User: The target is a glutamate ligase domain-containing protein from Paenibacillus: MTGYNDKHLVIGDMLELGDHEEEFHRVIGKNLDPDKINYIYTFGDLSYHIASEAIKRYPTGAVKTFKDKMGLANALNQAIKKNDVILLKASRGIQIDSIIPFLMK

The starting nanobody, numbered sequentially along its chain, is: QVQLVESGGGSVQAGGSLRLSCAASGTISDIFLMGWFRQAPGKEREGVAALIIPDGTTYYADSVKGRFTVSLDNAKNTVYLQMNSLKPEDTALYYCAAIKYGEAVNIFNPNYPYWGQGTQVTVSA

Folding the sequences together gives this model.
């Protein structure tokens, strides 16, 4: 990574994973590295398991959980700085990209 | 708004047990994490235990592992701290605290937005 940019991961539920949905989300959280992805925002009823594991390694203020898209969008608008990067990840049915029109208005 | 009320503090001799309660009221469906903190005279407030509400995951400070247990009674919206094998160094004012969805999550940093008034625990030699 070159230059000074914060990376924000917005991650929602990964659906249609069968009996291992909770474990899958926990594994994602266990593998998150605060030196590579600085801020974690989870959205949904499964993805908070990502946050539950990530807070074991992430510093104060770096992990937030959400259950509504407008709250998530508002938090991102308050946190994003020039040259920051936003990564959006979720199953297609979650439509996490629907928050994009509300960012940086 | 979330209100937290602690109870169950008191005096006990070393080796004894106490159970603290933290009853939550208000917009409690939005609570993601509840934590227990303590502050001895002249010391900084320190995290003791925490519980993630939706999945029941617990965290403990090293100084209390194996002696303290945090648990949740969903029907009563109450979190408990069972304190066993108490030592004089456990003497402190014990606080319950909460974090809601949308707020920054941390386990043992005392930057929680909601606090109770505290309940005193005194452990005599």
């Amino acid at each position: 990574m070159t230059g000074y940019n914060d990376k924000h991961l917005v991650i929602g539920d990964m659906l249609e994973l069968g009996d291992h949905e909770e474990e899958f989300h926990r594994v994602i959280g266990k593998n998150l590295d605060p030196d590579k992805i600085n801020y974690i925002y989870t959205f949904g009823d499964l993805s908070y398991h990502i946050a539950s594991e990530a807070i074991k390694r992430y510093p104060t203020g770096a992990v937030k959980t959400f259950k509504d898209k407008m709250g998530l969008a508002n938090a991102l608008n308050q946190a994003i700085k020039k040259n920051d990067v936003i990564l959006l990840k979720a199953s297609r049915g979650i439509q996490i990209d629907s928050i994009i029109p509300f960012l940086m208005k | 708004q979330v209100q937290l009320v602690e109870s169950g503090g008191g005096s006990v001799q070393a080796g004894g047990s106490l159970r603290l309660s933290c009853a939550a009221s208000g917009t409690i469906s939005d609570i993601f994490l509840m934590g227990w903190f303590r502050q001895a005279p002249g010391k900084e407030r320190e995290g003791v235990a925490a519980l993630i509400i939706p999945d029941g995951t617990t965290y403990y400070a090293d100084s209390v592992k194996g002696r303290f247990t945090v648990s949740l009674d969903n029907a009563k919206n109450t979190v408990y701290l069972q304190m066993n094998s108490l030592k004089p160094e456990d003497t402190a004012l014990y606080y319950c605290a909460a974090i809601k969805y949308g707020e920054a999550v941390n386990i043992f940093n005392p930057n929680y937005p909601y606090w109770g008034q505290g309940t005193q625990v005194t452990v005599s030699a």

Advisor: Every structure and outcome here reflects a computed prediction of the interface, not a laboratory measurement.

User: What does N109L do in the binder's CDR3?

Advisor: The modelled interface deteriorates sharply. Asn109 touches and hydrogen-bonds to the target's Thr60, whereas the mutant cannot be placed reliably. Leucine's side chain cannot form that bond, which may explain the loss.

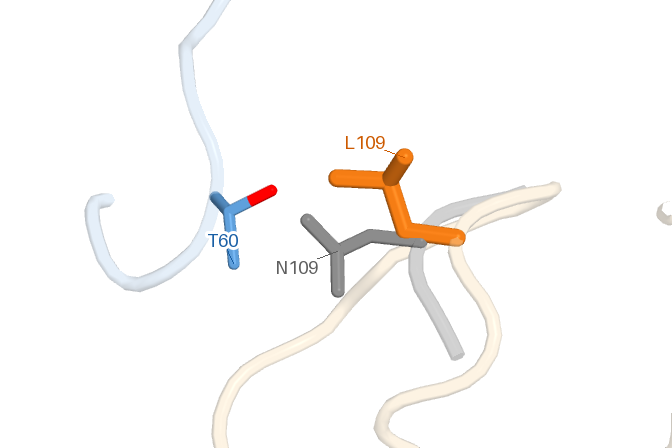
N109L beside the target's Thr60, with the old side chain gray, the new one orange and target residues blue. Each close-up shows one of several predicted models, with close polar atoms joined by dashes; some don't hold up in repeat predictions, and the text doesn't count them.

User: What about P54K in CDR2 with N106T in CDR3?

Advisor: The modelled interface improves, making this mutant the reference. Lys54 gives up proline's backbone hydrogen bond to the target's Tyr48 but still touches that residue and reaches Asp45, whose charge suits lysine. Thr106 hydrogen-bonds to the target's Thr60, which Asn106 only touches. The binder's Ile52 also gains contact with Tyr48, while its Asp55 and Thr57 gain hydrogen bonds to Tyr48 and Arg26, respectively. Either mutation could be responsible.

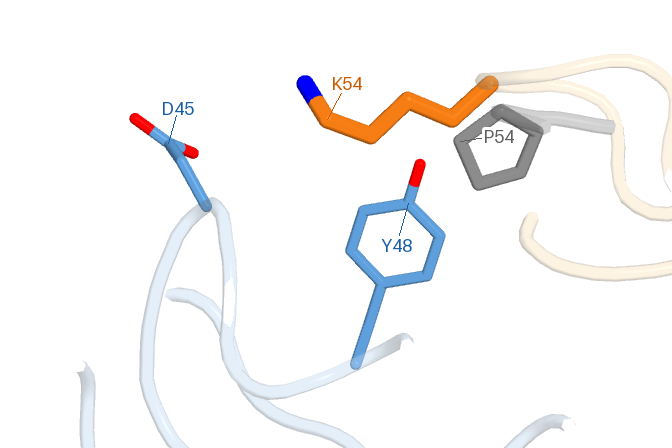
P54K with the target's Asp45 and Tyr48.

User: And I52F in CDR2 with N109R?

Advisor: This pair makes the modelled interface deteriorate severely, leaving no dependable binding arrangement. In the reference, Ile52 rests against the target's Tyr48 and Ser52, and Asn109 bonds to Thr60. Both replacements are bulkier, so crowding is plausible at either site.

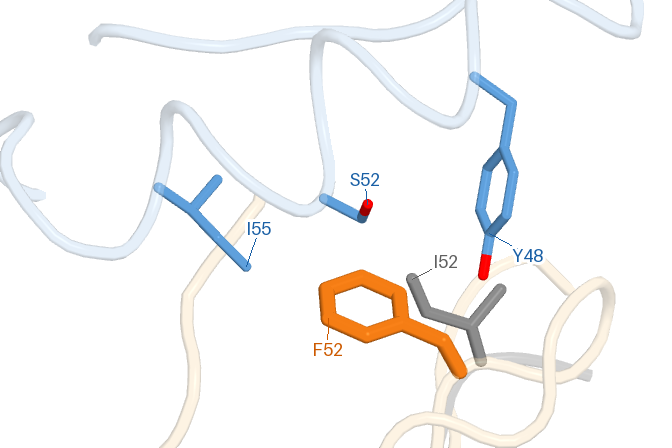
I52F with the target's Tyr48, Ser52 and Ile55.

User: How do F32T in CDR1 and I107L in CDR3 fare?

Advisor: The modelled interface deteriorates greatly, and the binder's placement becomes uncertain. Phe32 lies against the target's Tyr48 and Thr65, and Ile107 against Ile55 and Lys56. Threonine removes a broad aromatic surface and leucine shifts a branch point; either could spoil the fit.

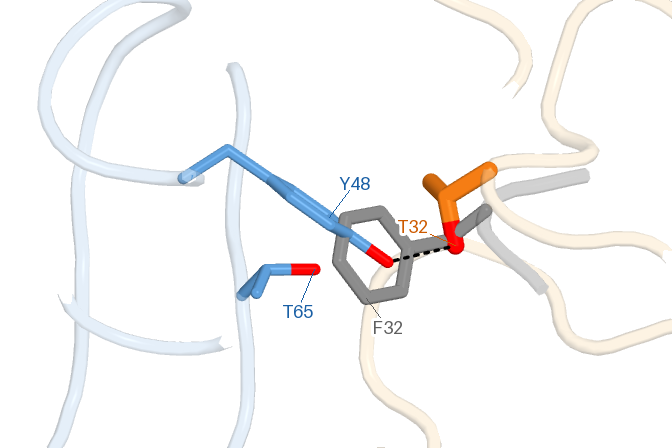
F32T with the target's Tyr48 and Thr65.

User: What happens with A104P in CDR3?

Advisor: The modelled interface improves greatly, and this becomes the reference. Pro104 keeps alanine's contact with the target's Gly61 and adds Lys64. Its ring may also stiffen CDR3 between the binder's Gly102 and Val105, whose backbones hydrogen-bond to a target strand.

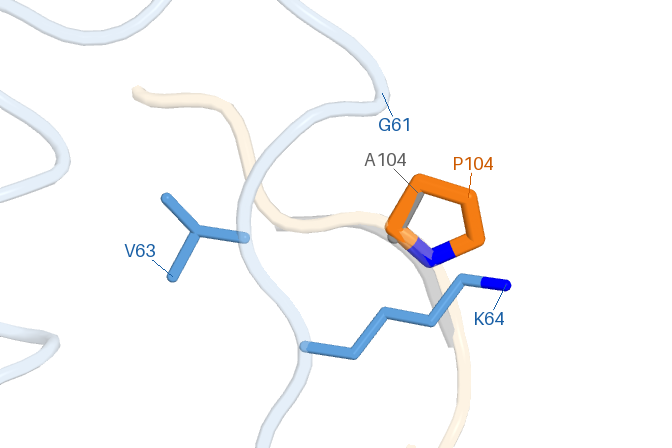
A104P with the target's Gly61, Val63 and Lys64.

User: And V105M, next door?

Advisor: The modelled interface is essentially unchanged, so Val105 stays. Methionine keeps valine's contacts with the target's Ile55 and Val63, reaches Ala51, Lys64 and Thr65, and adds a backbone hydrogen bond to Gly61. Meanwhile, the binder's Ile52 loses touch with Tyr48. Wider contact does not guarantee a gain.

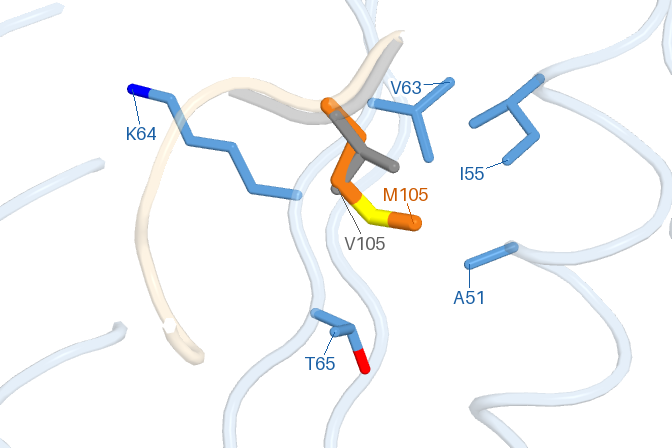
V105M with the target's Ala51, Ile55, Val63, Lys64 and Thr65.

User: What comes of S29E in CDR1 with T106V?

Advisor: There is a large deterioration in the modelled interface, with no trustworthy geometry left. Ser29 bonds to the target's Lys67 through its backbone, which glutamate could in principle also do. Valine lacks the hydroxyl Thr106 offers to the target's Thr60, making it a suspect, though not an isolated one.

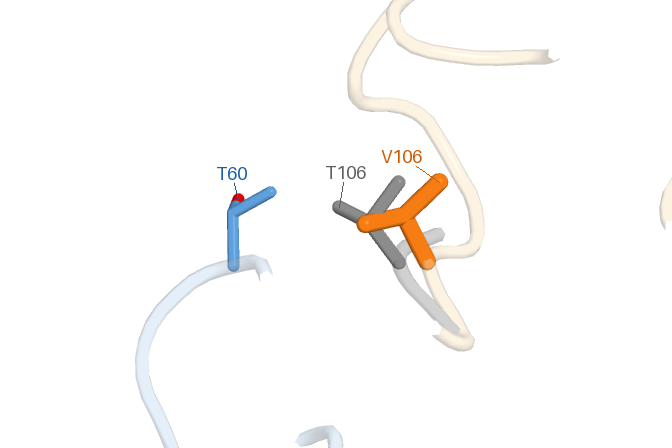
T106V beside the target's Thr60.

User: How about F32I with G102M?

Advisor: The modelled interface deteriorates steeply, and the mutant has no reliable placement. Isoleucine removes the ring lying against the target's Tyr48 and Thr65. Methionine adds bulk where Gly102 pairs backbone to backbone with Thr65, an approach that may require a tiny residue.

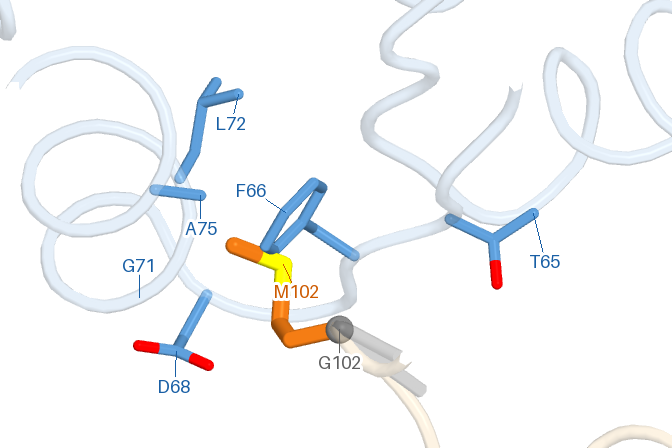
G102M laid onto the earlier design's pose, with the target's Thr65, Phe66, Asp68, Gly71, Leu72 and Ala75.

User: And T106V with I107T?

Advisor: Again the modelled interface deteriorates heavily, leaving the arrangement unresolved. Valine removes the hydroxyl available to the target's Thr60, while threonine puts a smaller, polar group where Ile107 meets Ile55 and Lys56. The swap plausibly mismatches both neighbouring surfaces.

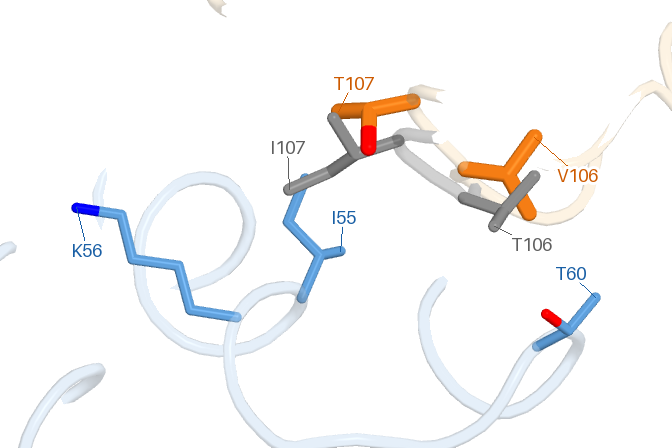
T106V and I107T with the target's Ile55, Lys56 and Thr60.

User: What do D55A in CDR2 and I107D do?

Advisor: They make the modelled interface deteriorate drastically. Ala55 only grazes the target's Tyr48 and His49, losing aspartate's salt bridge to Arg26 and hydrogen bond to Tyr48. Relief from the nearby negative Glu22 does not rescue the pair. Asp107 scarcely reaches the target's Ile55, a poor partner for a charge. The binder's Val105 gains contact with Lys64, but its Thr106 and Asn109 both leave Thr60.

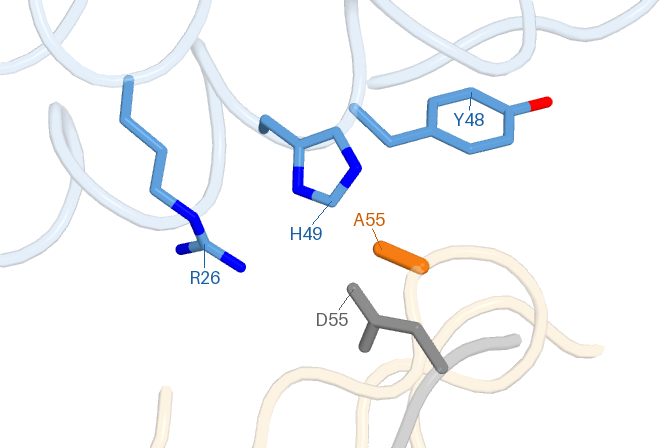
D55A with the target's Arg26, Tyr48 and His49.

User: What about S29N alone?

Advisor: The modelled interface holds about steady, and the reference keeps Ser29. Asparagine preserves the backbone hydrogen bond to the target's Lys67. The binder's Asp30 loses its salt bridge to that lysine, suggesting the bridge is dispensable here.

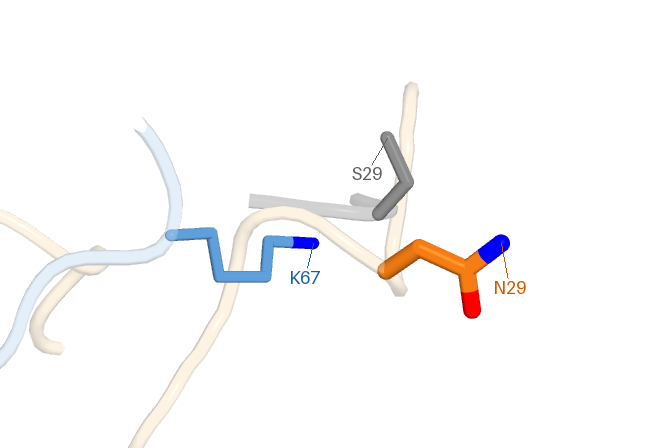
S29N beside the target's Lys67.

User: And F32L with E103M in CDR3?

Advisor: The modelled interface deteriorates markedly, with no credible docked arrangement. Leucine is hydrophobic but lacks Phe32's flat face for the target's Tyr48 and Thr65. Glu103 only brushes the target's Val63 and Lys64, though losing its charge could still matter.

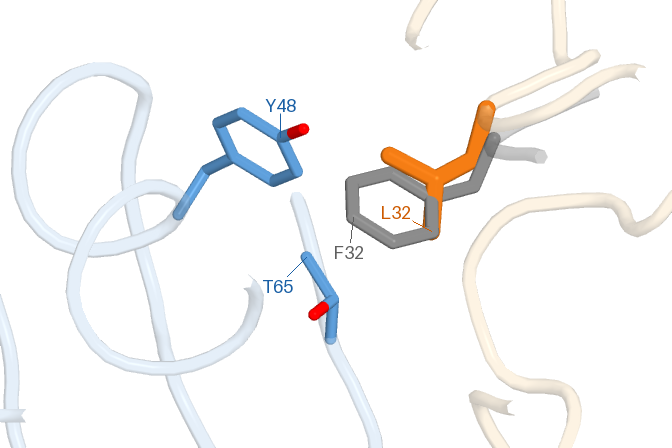
F32L with the target's Tyr48 and Thr65.

User: What does P104K do?

Advisor: It causes a major deterioration of the modelled interface, leaving the binder's position uncertain. Pro104 sits against the target's Gly61 and Lys64. Lysine removes the ring's constraint and could bring positive charge near Lys64. Since alanine is tolerated, losing the ring is probably only part of the explanation.

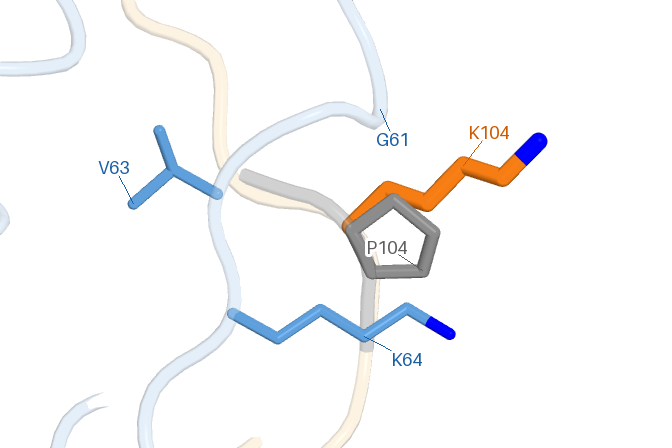
P104K with the target's Gly61, Val63 and Lys64.

User: How does F32Y fare with Y59V in CDR2?

Advisor: The modelled interface deteriorates substantially, and no placement is convincing. Tyr32 keeps a ring but adds a hydroxyl near the target's Tyr48 and Thr65. Valine cannot reproduce Tyr59's hydrogen bond to the target's Ser52 backbone and is probably too short to lie along Lys56. Either change could be at fault.

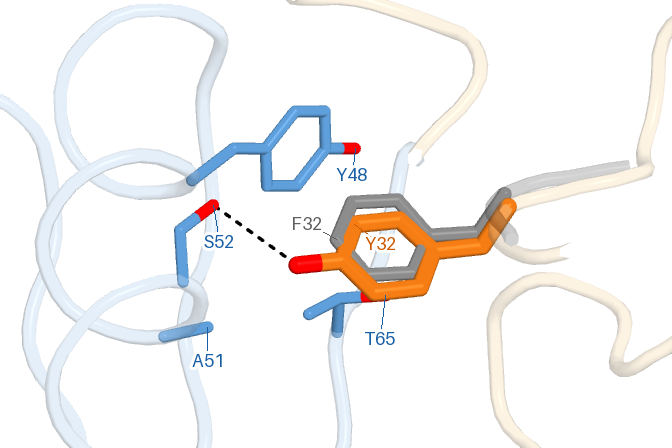
F32Y with the target's Tyr48, Ala51, Ser52 and Thr65.

User: And V105L?

Advisor: The modelled interface improves, so this becomes the reference. Leu105 keeps the contacts with the target's Ile55 and Val63, including the Val63 backbone bond, and adds contact with Lys64 and a backbone bond to Gly61. The binder's Ile52 loses Tyr48. Methionine makes these changes too, so contacts alone do not explain leucine's advantage; its less flexible shape may fit better.

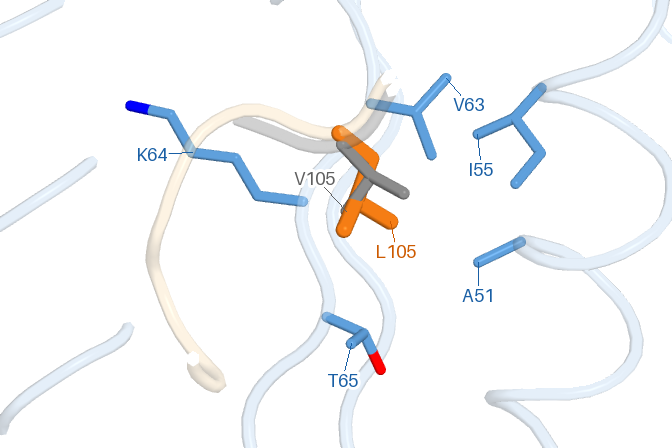
V105L with the target's Ala51, Ile55, Val63, Lys64 and Thr65.

User: What about I52V?

Advisor: The modelled interface stays much the same, and Ile52 remains. The shorter valine trades contact with the target's Ser52 for Tyr48, while the binder's Asp55 gains a hydrogen bond to His49. Either branched side chain seems to fit.

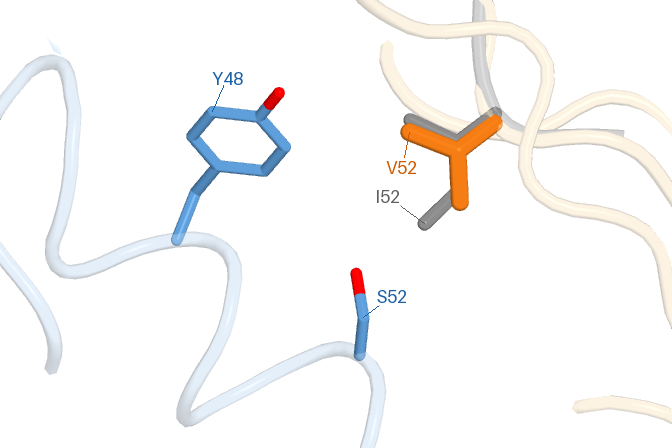
I52V with the target's Tyr48 and Ser52.

User: Which design comes out best?

Advisor: The one carrying P54K, A104P, V105L and N106T. Its modelled interface is confidently predicted and greatly improved over the start, and its Lys54 forms a salt bridge with the target's Asp45. Its sequence is: QVQLVESGGGSVQAGGSLRLSCAASGTISDIFLMGWFRQAPGKEREGVAALIIKDGTTYYADSVKGRFTVSLDNAKNTVYLQMNSLKPEDTALYYCAAIKYGEPLTIFNPNYPYWGQGTQVTVSA

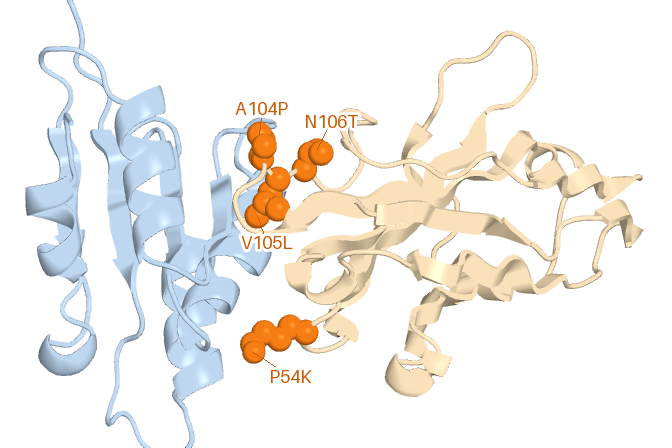
The final complex, with the target pale blue, the binder pale orange and side chains that differ from the start as orange spheres.

User: What does this target want from a binder?

Advisor: The predictions favor a CDR3 that pairs with the backbone of the target's Val63 and Thr65, with small Gly102, rigid Pro104 and hydrophobic Leu105. Beside these, binder Ile107 covers the target's Ile55, while polar Thr106 and Asn109 hydrogen-bond to Thr60. Around the target's Tyr48 helix, they favor aromatic Phe32 and Tyr59, with Lys54 and Asp55 complementing the target's Asp45 and Arg26. Binder positions 29 and 52 tolerate conservative changes.

The clearest things to avoid are leucine at binder position 109 and lysine at 104. Replacing Phe32, Tyr59, Asp55, Gly102 or Ile107, or putting valine at 106, also looks risky, although that evidence comes only from paired mutations.